# Nanobody variants against an Actinomycetes monooxygenase

Target monooxygenase: MTAENGLTAGTPGSPVTFINVFEISADELDAFVGKWEERARLMRDKPGFIDSRMHRARSSDSRFQLVNVSHWESQEAWEAATADPDFSARTRAAREGAKQPVTPNPAVYDVVVELTAP

Starting nanobody (numbered sequentially along the chain): EVQLVESGGGLVQPGGSLTLSCAASGFIFSFYNMAWYRQAPGKKRELVAFITPRGRENYMDSVKGRFTISRDNAKNSVYLQMNSLRAEDTAVYYCAALNLLYQDISWGQGTLVTVSS

Predicted complex (target, then binder):
Amino acid sequence: MTAENGLTAGTPGSPVTFINVFEISADELDAFVGKWEERARLMRDKPGFIDSRMHRARSSDSRFQLVNVSHWESQEAWEAATADPDFSARTRAAREGAKQPVTPNPAVYDVVVELTAP
Amino acid sequence: EVQLVESGGGLVQPGGSLTLSCAASGFIFSFYNMAWYRQAPGKKRELVAFITPRGRENYMDSVKGRFTISRDNAKNSVYLQMNSLRAEDTAVYYCAALNLLYQDISWGQGTLVTVSS
């Protein structure tokens, strides 16, 4: 029996927010962002992709120097897209090519509070 | 290190059935999405199905209703039940562990499935 009415992970098939928070040395940012953009372009063509933004910390003192925020039509779409072997190979190459460790912190989120300016 | 060993491939006639198995070691199996991919001669390797640690399944359109992925976390094993096989299902099938933290894939050596009369 499929659990079609669960509320623990949001509504099935509903849009989700993917956020990846990177611990990375500030002096590796430009090279990593370039490689990230190459593999992000693969994601742009995947079913269910909505948009993606990569954010760079304004201060080199921040623990998390890069934050990607992307939106997908469903968690299932995001999971299927990340299973692309070409995407995986580029992700591994970018990590292994870094001169210092790059630590990703990916997760999928639902919006639980939304406020907009009047 | 991740080790994935596939078994169960072979020759089967169209309309037949086959079960693939994959034994995994070298990682905490219950934390990973597991998947089956396939690669036909001259084609790119493609995702067939994946299954999350809690059992949620996803399939490519051409295999929906014919293939079933399952996992046994106690045995560190993932399975692919293939029914109503067609000639276009002929491929080397690969077990894979999806490392969502690093967004990369670890591969087995593959098992050949040939669907031919």
């Amino acid at each position: 029996m499929t659990a079609e009415n669960g509320l623990t992970a949001g509504t099935p098939g509903s849009p989700v927010t993917f956020i990846n928070v990177f611990e990375i040395s500030a002096d590796e940012l430009d090279a990593f962002v370039g490689k990230w953009e190459e593999r992000a372009r693969l994601m742009r063509d995947k079913p269910g992709f909505i948009d993606s933004r990569m954010h760079r910390a304004r201060s080199s003192d921040s623990r998390f120097q890069l934050v990607n925020v992307s939106h997908w039509e469903s968690q299932e779409a995001w999971e299927a897209a990340t299973a692309d072997p070409d995407f995986s190979a580029r992700t591994r190459a970018a990590r292994e090519g870094a001169k210092q460790p790059v630590t990703p912190n990916p997760a999928v989120y639902d919006v639980v509070v939304e406020l907009t300016a009047p | 290190e991740v080790q994935l060993v596939e078994s169960g491939g072979g020759l089967v006639q169209p309309g037949g059935s086959l079960t693939l198995s994959c034994a995994a070691s070298g990682f905490i199996f219950s934390f990973y999405n597991m998947a089956w991919y396939r690669q036909a001669p001259g084609k790119k390797r493609e995702l067939v199905a994946f299954i999350t640690p809690r059992g949620r399944e996803n399939y490519m359109d051409s295999v929906k209703g014919r293939f079933t992925i399952s996992r046994d976390n106690a045995k560190n094993s993932v399975y692919l039940q293939m029914n109503s096989l067609r000639a276009e299902d002929t491929a080397v099938y690969y077990c894979a562990a999806l490392n969502l933290l690093y967004q990369d894939i670890s591969w087995g050596q593959g098992t050949l499935v040939t669907v031919s009369s």

All structures here are modeled, and the effects on binding are estimates that no experiment has tested.

## 1. Q103L

Binder Q103, in CDR3, rests against target F87. Where Q103L is made, predicted affinity falls steeply. The model finds no reliable placement for the variant, which suggests that hydrophobicity alone is not enough here. The starting design remains the parent, meaning the best design so far.

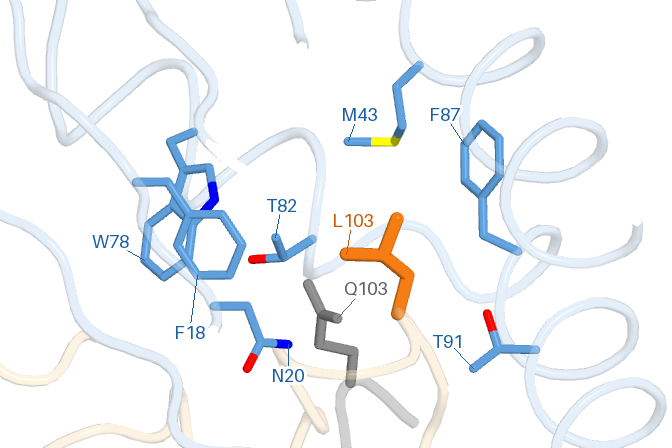
Q103L near target F18, W78 and F87, with the old side chain gray, the new one orange and target residues blue. Each close-up shows one of several predicted models, with close polar atoms joined by dashes; a bond that most other predictions lack is treated as absent in the text.

## 2. D104I

Binder D104, in CDR3, forms salt bridges with target R92 and R95. The predicted outcome for D104I, compared with the parent, is a heavy loss. No convincing complex emerges, probably because isoleucine cannot pair with the arginines. D104 stays.

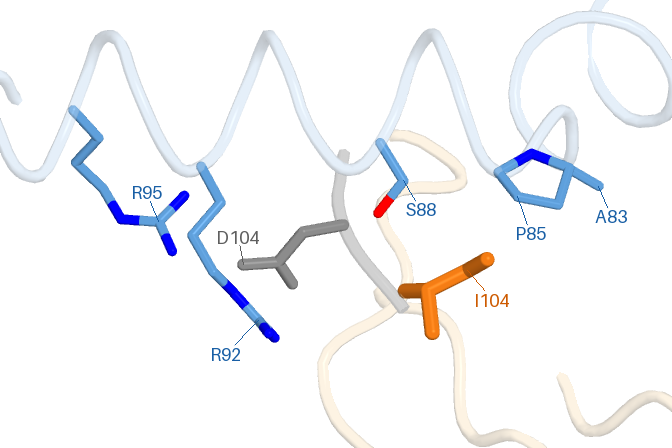
D104I laid onto the parent's pose, beside target S88, R92 and R95.

## 3. Q103N

Q103N shortens the binder side chain that meets target F87 while keeping its amide. The model classes this mutation as strongly affinity-reducing. The binding mode becomes uncertain, perhaps because asparagine lacks the reach, and the variant is dropped.

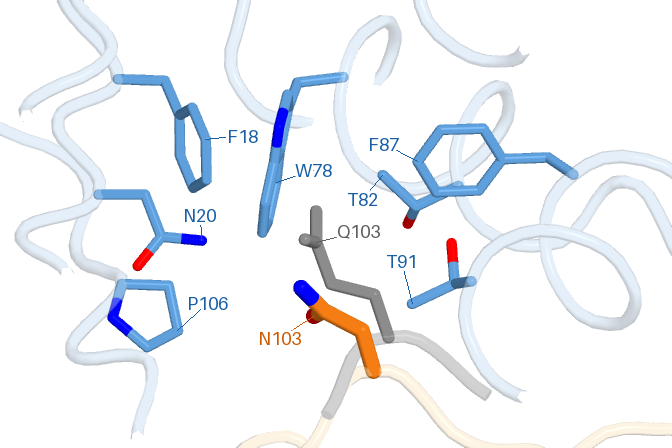
Q103N laid onto the parent's pose, near target F18, T82 and F87.

## 4. Q103V

Q103V replaces the same glutamine, next to target F87, with a small, branched hydrophobe. With this mutation, modeled affinity drops sharply. The variant cannot be placed reliably and is discarded. Valine may be too short, or its branching may distort the loop.

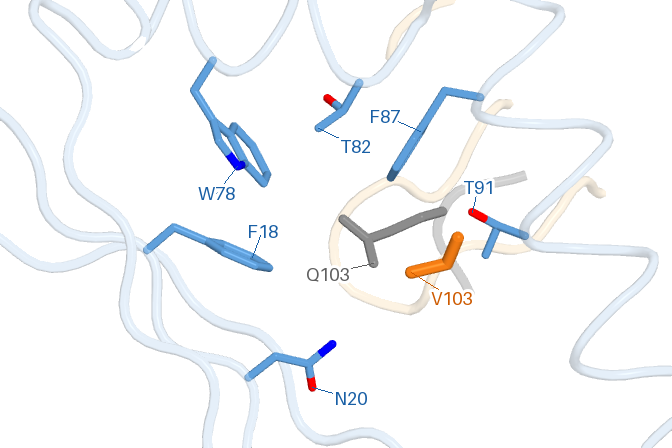
Q103V among target F18, W78, T82 and F87.

## 5. Q103F

Q103F puts an aromatic ring where the binder's glutamine touches target F87. Relative to the parent, the computed result is a gain. F103 nestles among target F18, W78, T82, F87 and T91, and its backbone hydrogen-bonds to target S88. A flat ring likely fills this aromatic-lined pocket better than the smaller side chains do. This variant becomes the parent.

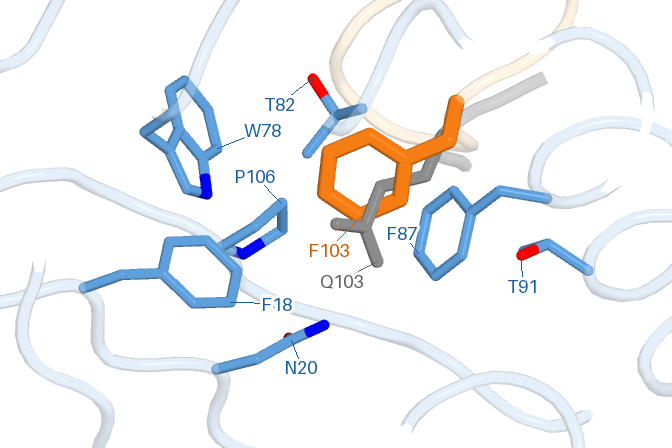
Q103F with target F18, W78, T82, F87 and T91.

## 6. F31S and N99R

Neither binder F31 (CDR1) nor N99 (CDR3) has a lasting contact with the target. Together, F31S and N99R are predicted to be affinity-enhancing.

The new residues make no stable contact either, but binder L100 now lies against target E79, T82 and A83. Meanwhile, binder Y102 loses its packing with target R95, and binder F103 with target W78. CDR3 may be settling differently, though neither mutation can be credited alone. Both are carried forward.

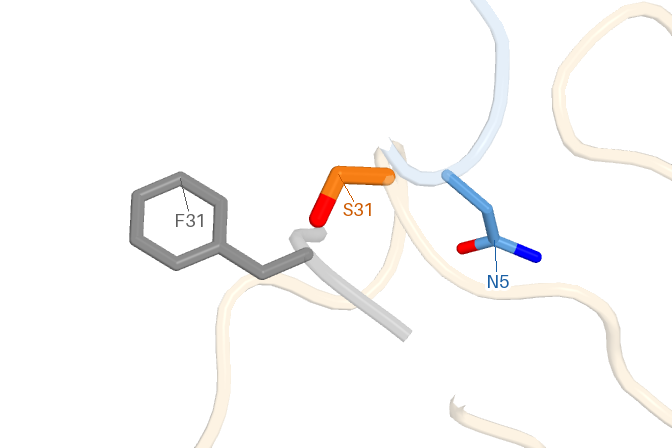
F31S near target N5.

## 7. P53D and R54D

P53D and R54D make the binder's CDR2 more acidic at positions with no persistent target contact. Where both are made, predicted affinity is about the same. D53 only grazes target N5 and G6, and D54 target A9, probably too lightly to matter. The parent is unchanged.

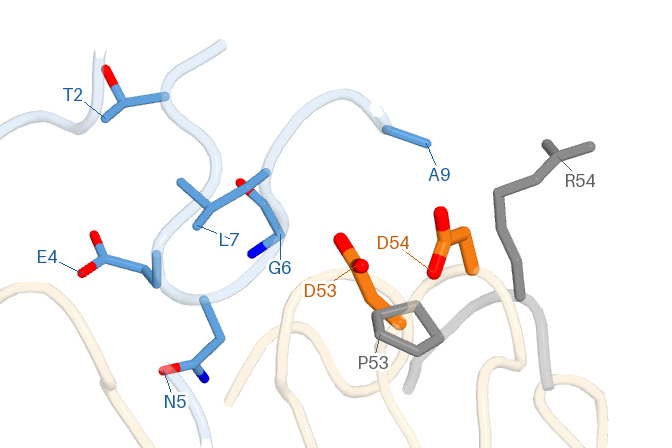
P53D and R54D beside target N5, G6 and A9.

## 8. F103L

F103L removes the binder ring that sits among target F18, T82, F87 and T91. Set against the parent, the modeled outcome is a large loss. Leucine keeps the other contacts but misses target F18. Binder Y102 also leaves target P104, while binder L101 picks up target G6. Filling the pocket as far as F18 appears important, and F103 stays.

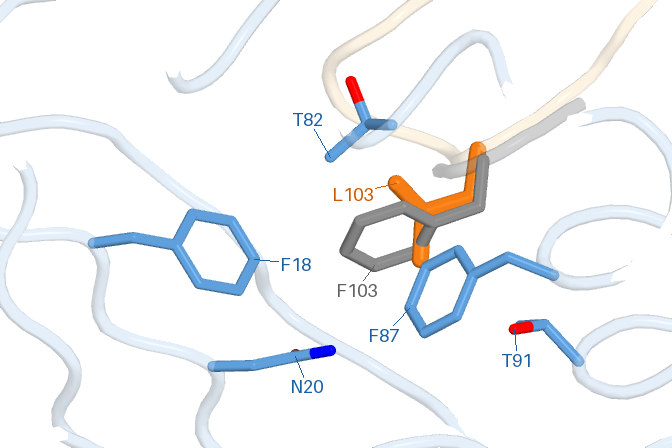
F103L with target F18, T82, F87 and T91.

## 9. N33L

Binder N33, in CDR1, does not consistently reach the target. N33L is classed as affinity-neutral in the prediction. Leucine finds no partner either, so the added hydrophobic surface seems to go unused. The mutation is not kept.

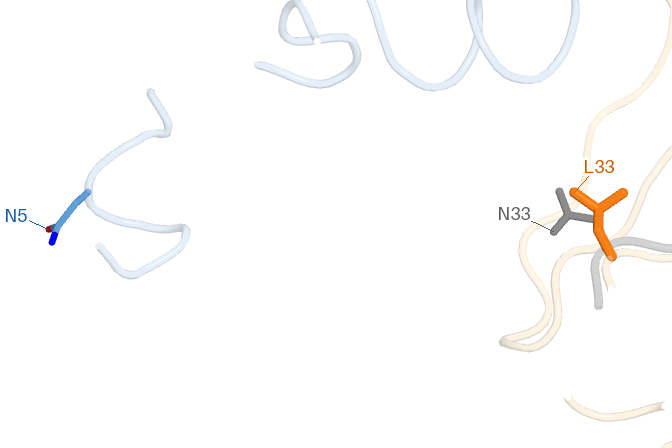
N33L near target N5.

## 10. R54K and I105V

Binder R54 (CDR2) has no regular target partner, while I105 (CDR3) leans on target S88 and hydrogen-bonds to it through the backbone. With R54K and I105V, expected affinity declines.

K54 remains unengaged, and V105 shows a backbone hydrogen bond to target R92 but neither S88 contact. Losing the hold on S88 is a plausible cause, though the mutations are not tested separately. Both are dropped.

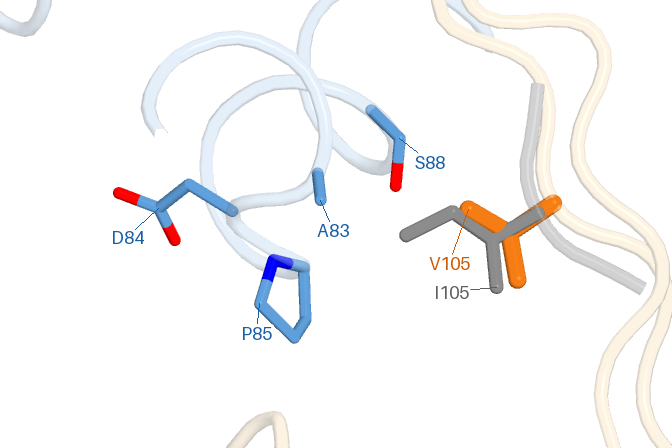
I105V beside target A83, P85 and S88.

## 11. R56K

Binder R56, in CDR2, forms a salt bridge with target E79. For R56K, the predicted result relative to the parent is a loss. Lysine pairs with target E76 instead. Since the charge is unchanged, arginine's reach and broad guanidinium group probably suit this acidic patch better. R56 stays.

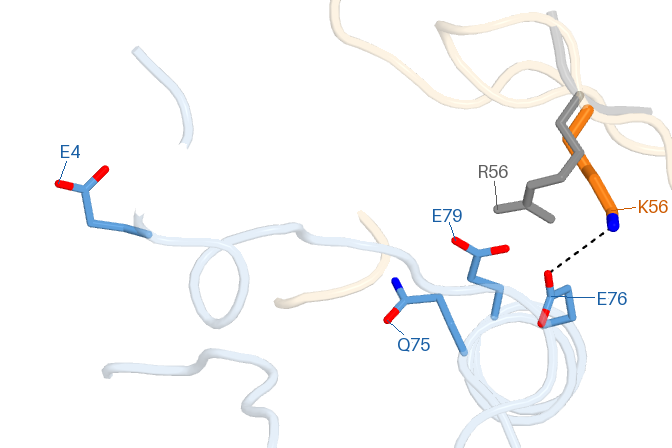
R56K with target E76 and E79.

## 12. N33Y

N33Y replaces the binder's unengaged CDR1 asparagine with a longer, aromatic side chain. The model rates it affinity-enhancing. Y33 lies against target E79 and hydrogen-bonds to it. Tyrosine likely succeeds by combining length with a polar tip, which neither asparagine nor leucine does. This variant becomes the parent.

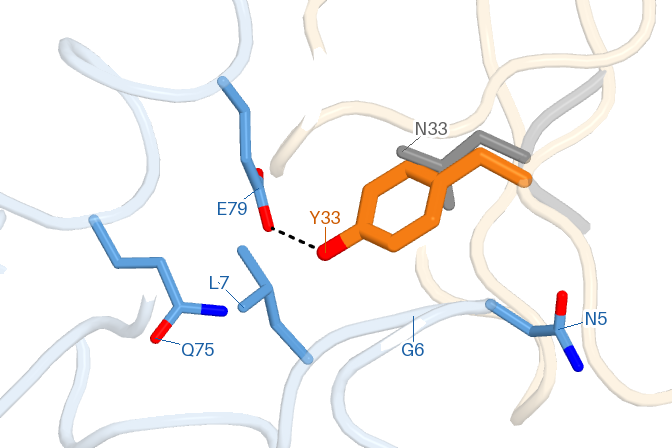
N33Y near target N5, Q75 and E79.

## 13. Y102K

Binder Y102, in CDR3, rests on target E4, P104 and P106. Where Y102K is made, computed affinity falls.

Lysine merely brushes target R95. Binder F103 gains target P106, but binder L101 loses target F18, and binder I105 loses its backbone hydrogen bonds to target S88 and R92. The tyrosine ring lying on the prolines may steady the whole loop, and it is retained.

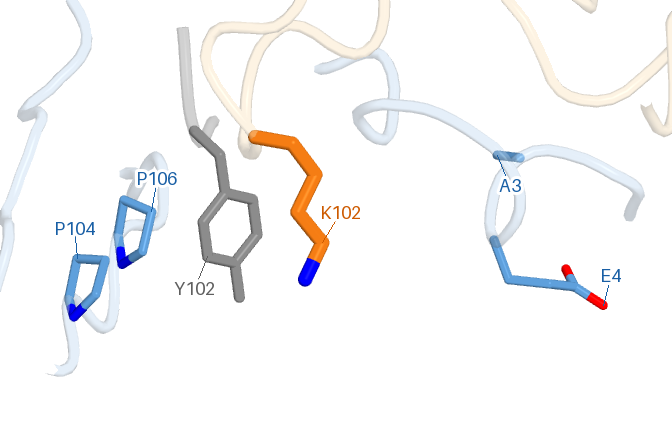
Y102K beside target E4, P104 and P106.

## 14. Y102N and F103W

Y102N shrinks the binder residue that covers target E4, P104 and P106, and F103W enlarges the one among target F18, T82, F87 and T91. Compared with the parent, the predicted outcome is a severe loss. With no trustworthy model of the complex, contacts cannot explain it or divide the blame. Neither mutation is kept.

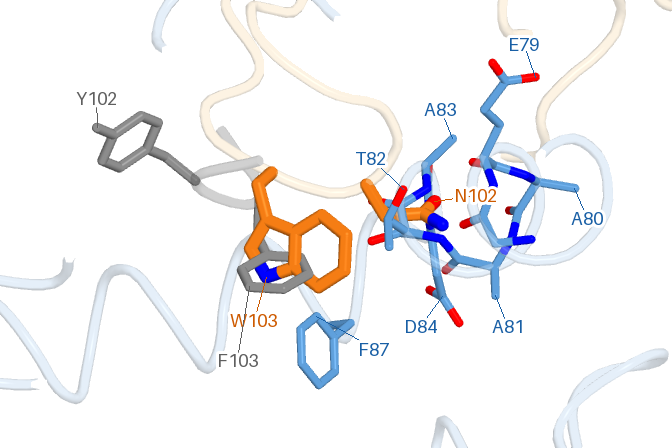
Y102N and F103W laid onto the parent's pose, near target W78, T82 and F87.

## 15. F103W

F103W alone enlarges the binder ring held by target F18, T82, F87 and T91. Its predicted class is affinity-reducing, though less severely than with Y102N. Tryptophan keeps those contacts and the backbone hydrogen bond to target S88, but binder L101 comes away from target L7. The bulkier ring may displace its neighbors, and F103 stays.

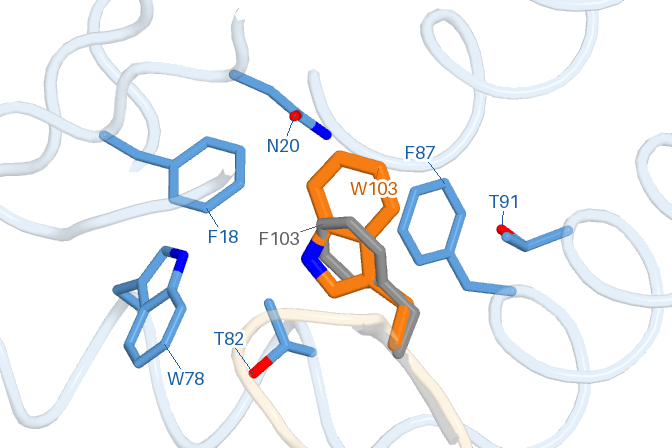
F103W among target F18, T82, F87 and T91.

## 16. Y102R

Y102R swaps the binder ring on target E4, P104 and P106 for a long, positive side chain. With it, modeled affinity goes down.

Arginine only skims target R95. Binder L101 loses target F18 and A107, and binder I105 its backbone hydrogen bond to target S88. As with lysine, a flexible cation seems a poor substitute for a ring against prolines. The parent stands.

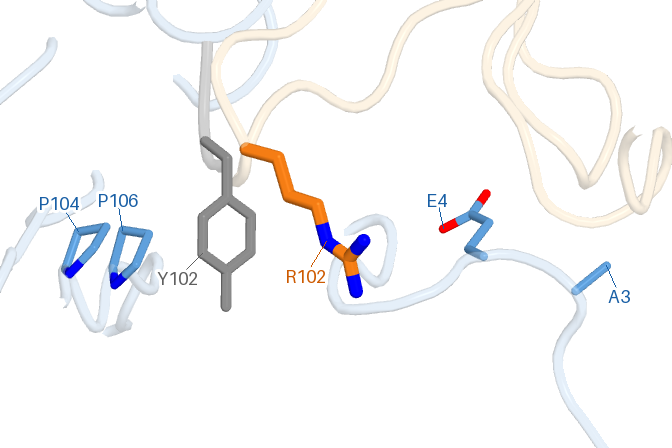
Y102R beside target E4, P104 and P106.

## 17. P53D

P53D, now on its own, changes a binder CDR2 proline with no stable target contact. Against the parent, the computed outcome is a wash. Binder S31 gains a contact with target E4, but the aspartate finds no partner and probably stays exposed to solvent. It is not carried forward.

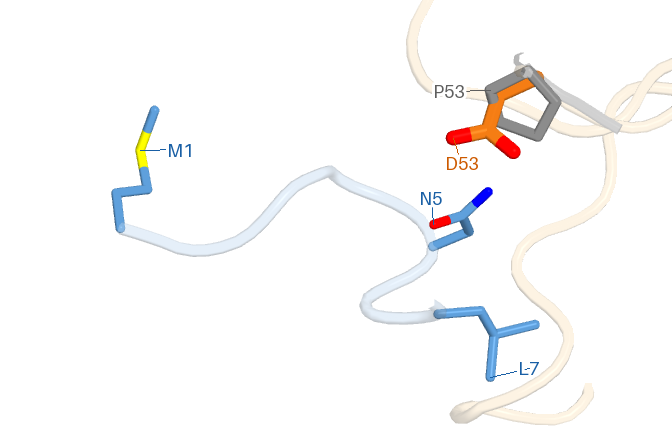
P53D near target M1, N5 and L7.

## 18. R99Q

Binder R99, in CDR3, makes only glancing contact with target E4 and N5. R99Q comes out as affinity-neutral in the model. Glutamine grazes target N5, and binder L101 adds a contact with target G6. A positive charge at position 99 thus seems unnecessary, although the parent keeps R99.

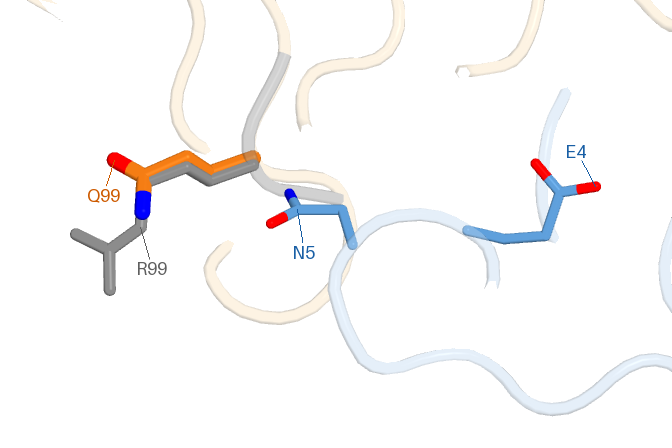
R99Q beside target E4 and N5.

## 19. L101F

Binder L101, in CDR3, is tucked among target L7, F18, W78, P106 and A107. Where L101F is made, predicted affinity decreases. Phenylalanine reaches target V108 but gives up target F18, which suggests that the rigid ring fits this patch less well than leucine. L101 stays.

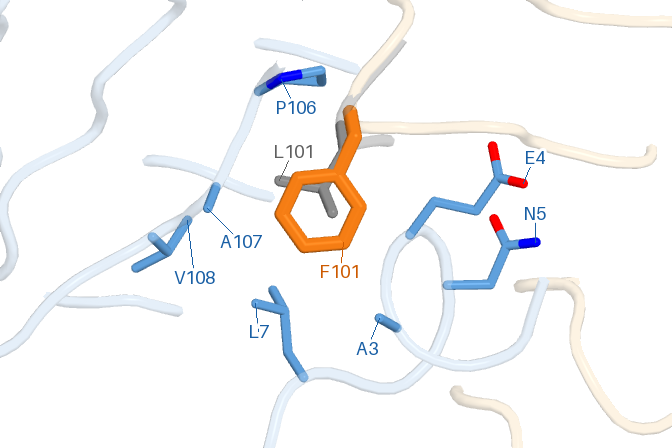
L101F with target L7, P106, A107 and V108.

## The final design

The best design is variant 12, which carries F31S, N33Y, N99R and Q103F. It is predicted to bind far better than the starting nanobody, and its interface is modeled with confidence.

Final sequence: EVQLVESGGGLVQPGGSLTLSCAASGFIFSSYYMAWYRQAPGKKRELVAFITPRGRENYMDSVKGRFTISRDNAKNSVYLQMNSLRAEDTAVYYCAALRLLYFDISWGQGTLVTVSS

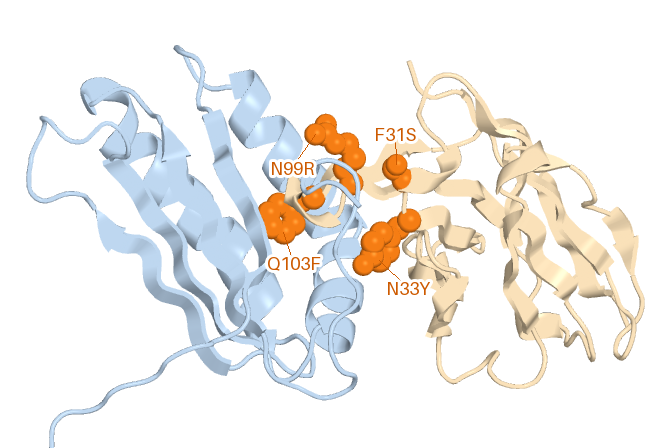
The final complex, with the target pale blue, the binder pale orange and the mutated side chains as orange spheres.

## What this target wants from a binder

The predictions favor a closely fitted, hydrophobic CDR3. Binder position 103 does best with phenylalanine in the pocket formed by target F18, T82, F87 and T91. Beside it, they favor leucine at 101, also reaching target F18, and tyrosine at 102, over target P104 and P106. Binder L100 adds packing along the target helix from W78 to A83.

Around this core, the models favor matched polar groups: binder D104 opposite target R92, the binder I105 backbone bonded to target S88 and R92, and binder Y33 and R56 both engaging target E79. Binder framework residues Y37 and W107 meet target P85, and binder K44 pairs with target D86, though no variant tests them.

Changes to avoid, according to the predictions, are smaller side chains or tryptophan at 103, phenylalanine at 101, a positive charge at 102, isoleucine in place of the acid at 104, and lysine at 56. Binder positions 53, 54 and 99 lie at the margin of the modeled interface and appear more tolerant.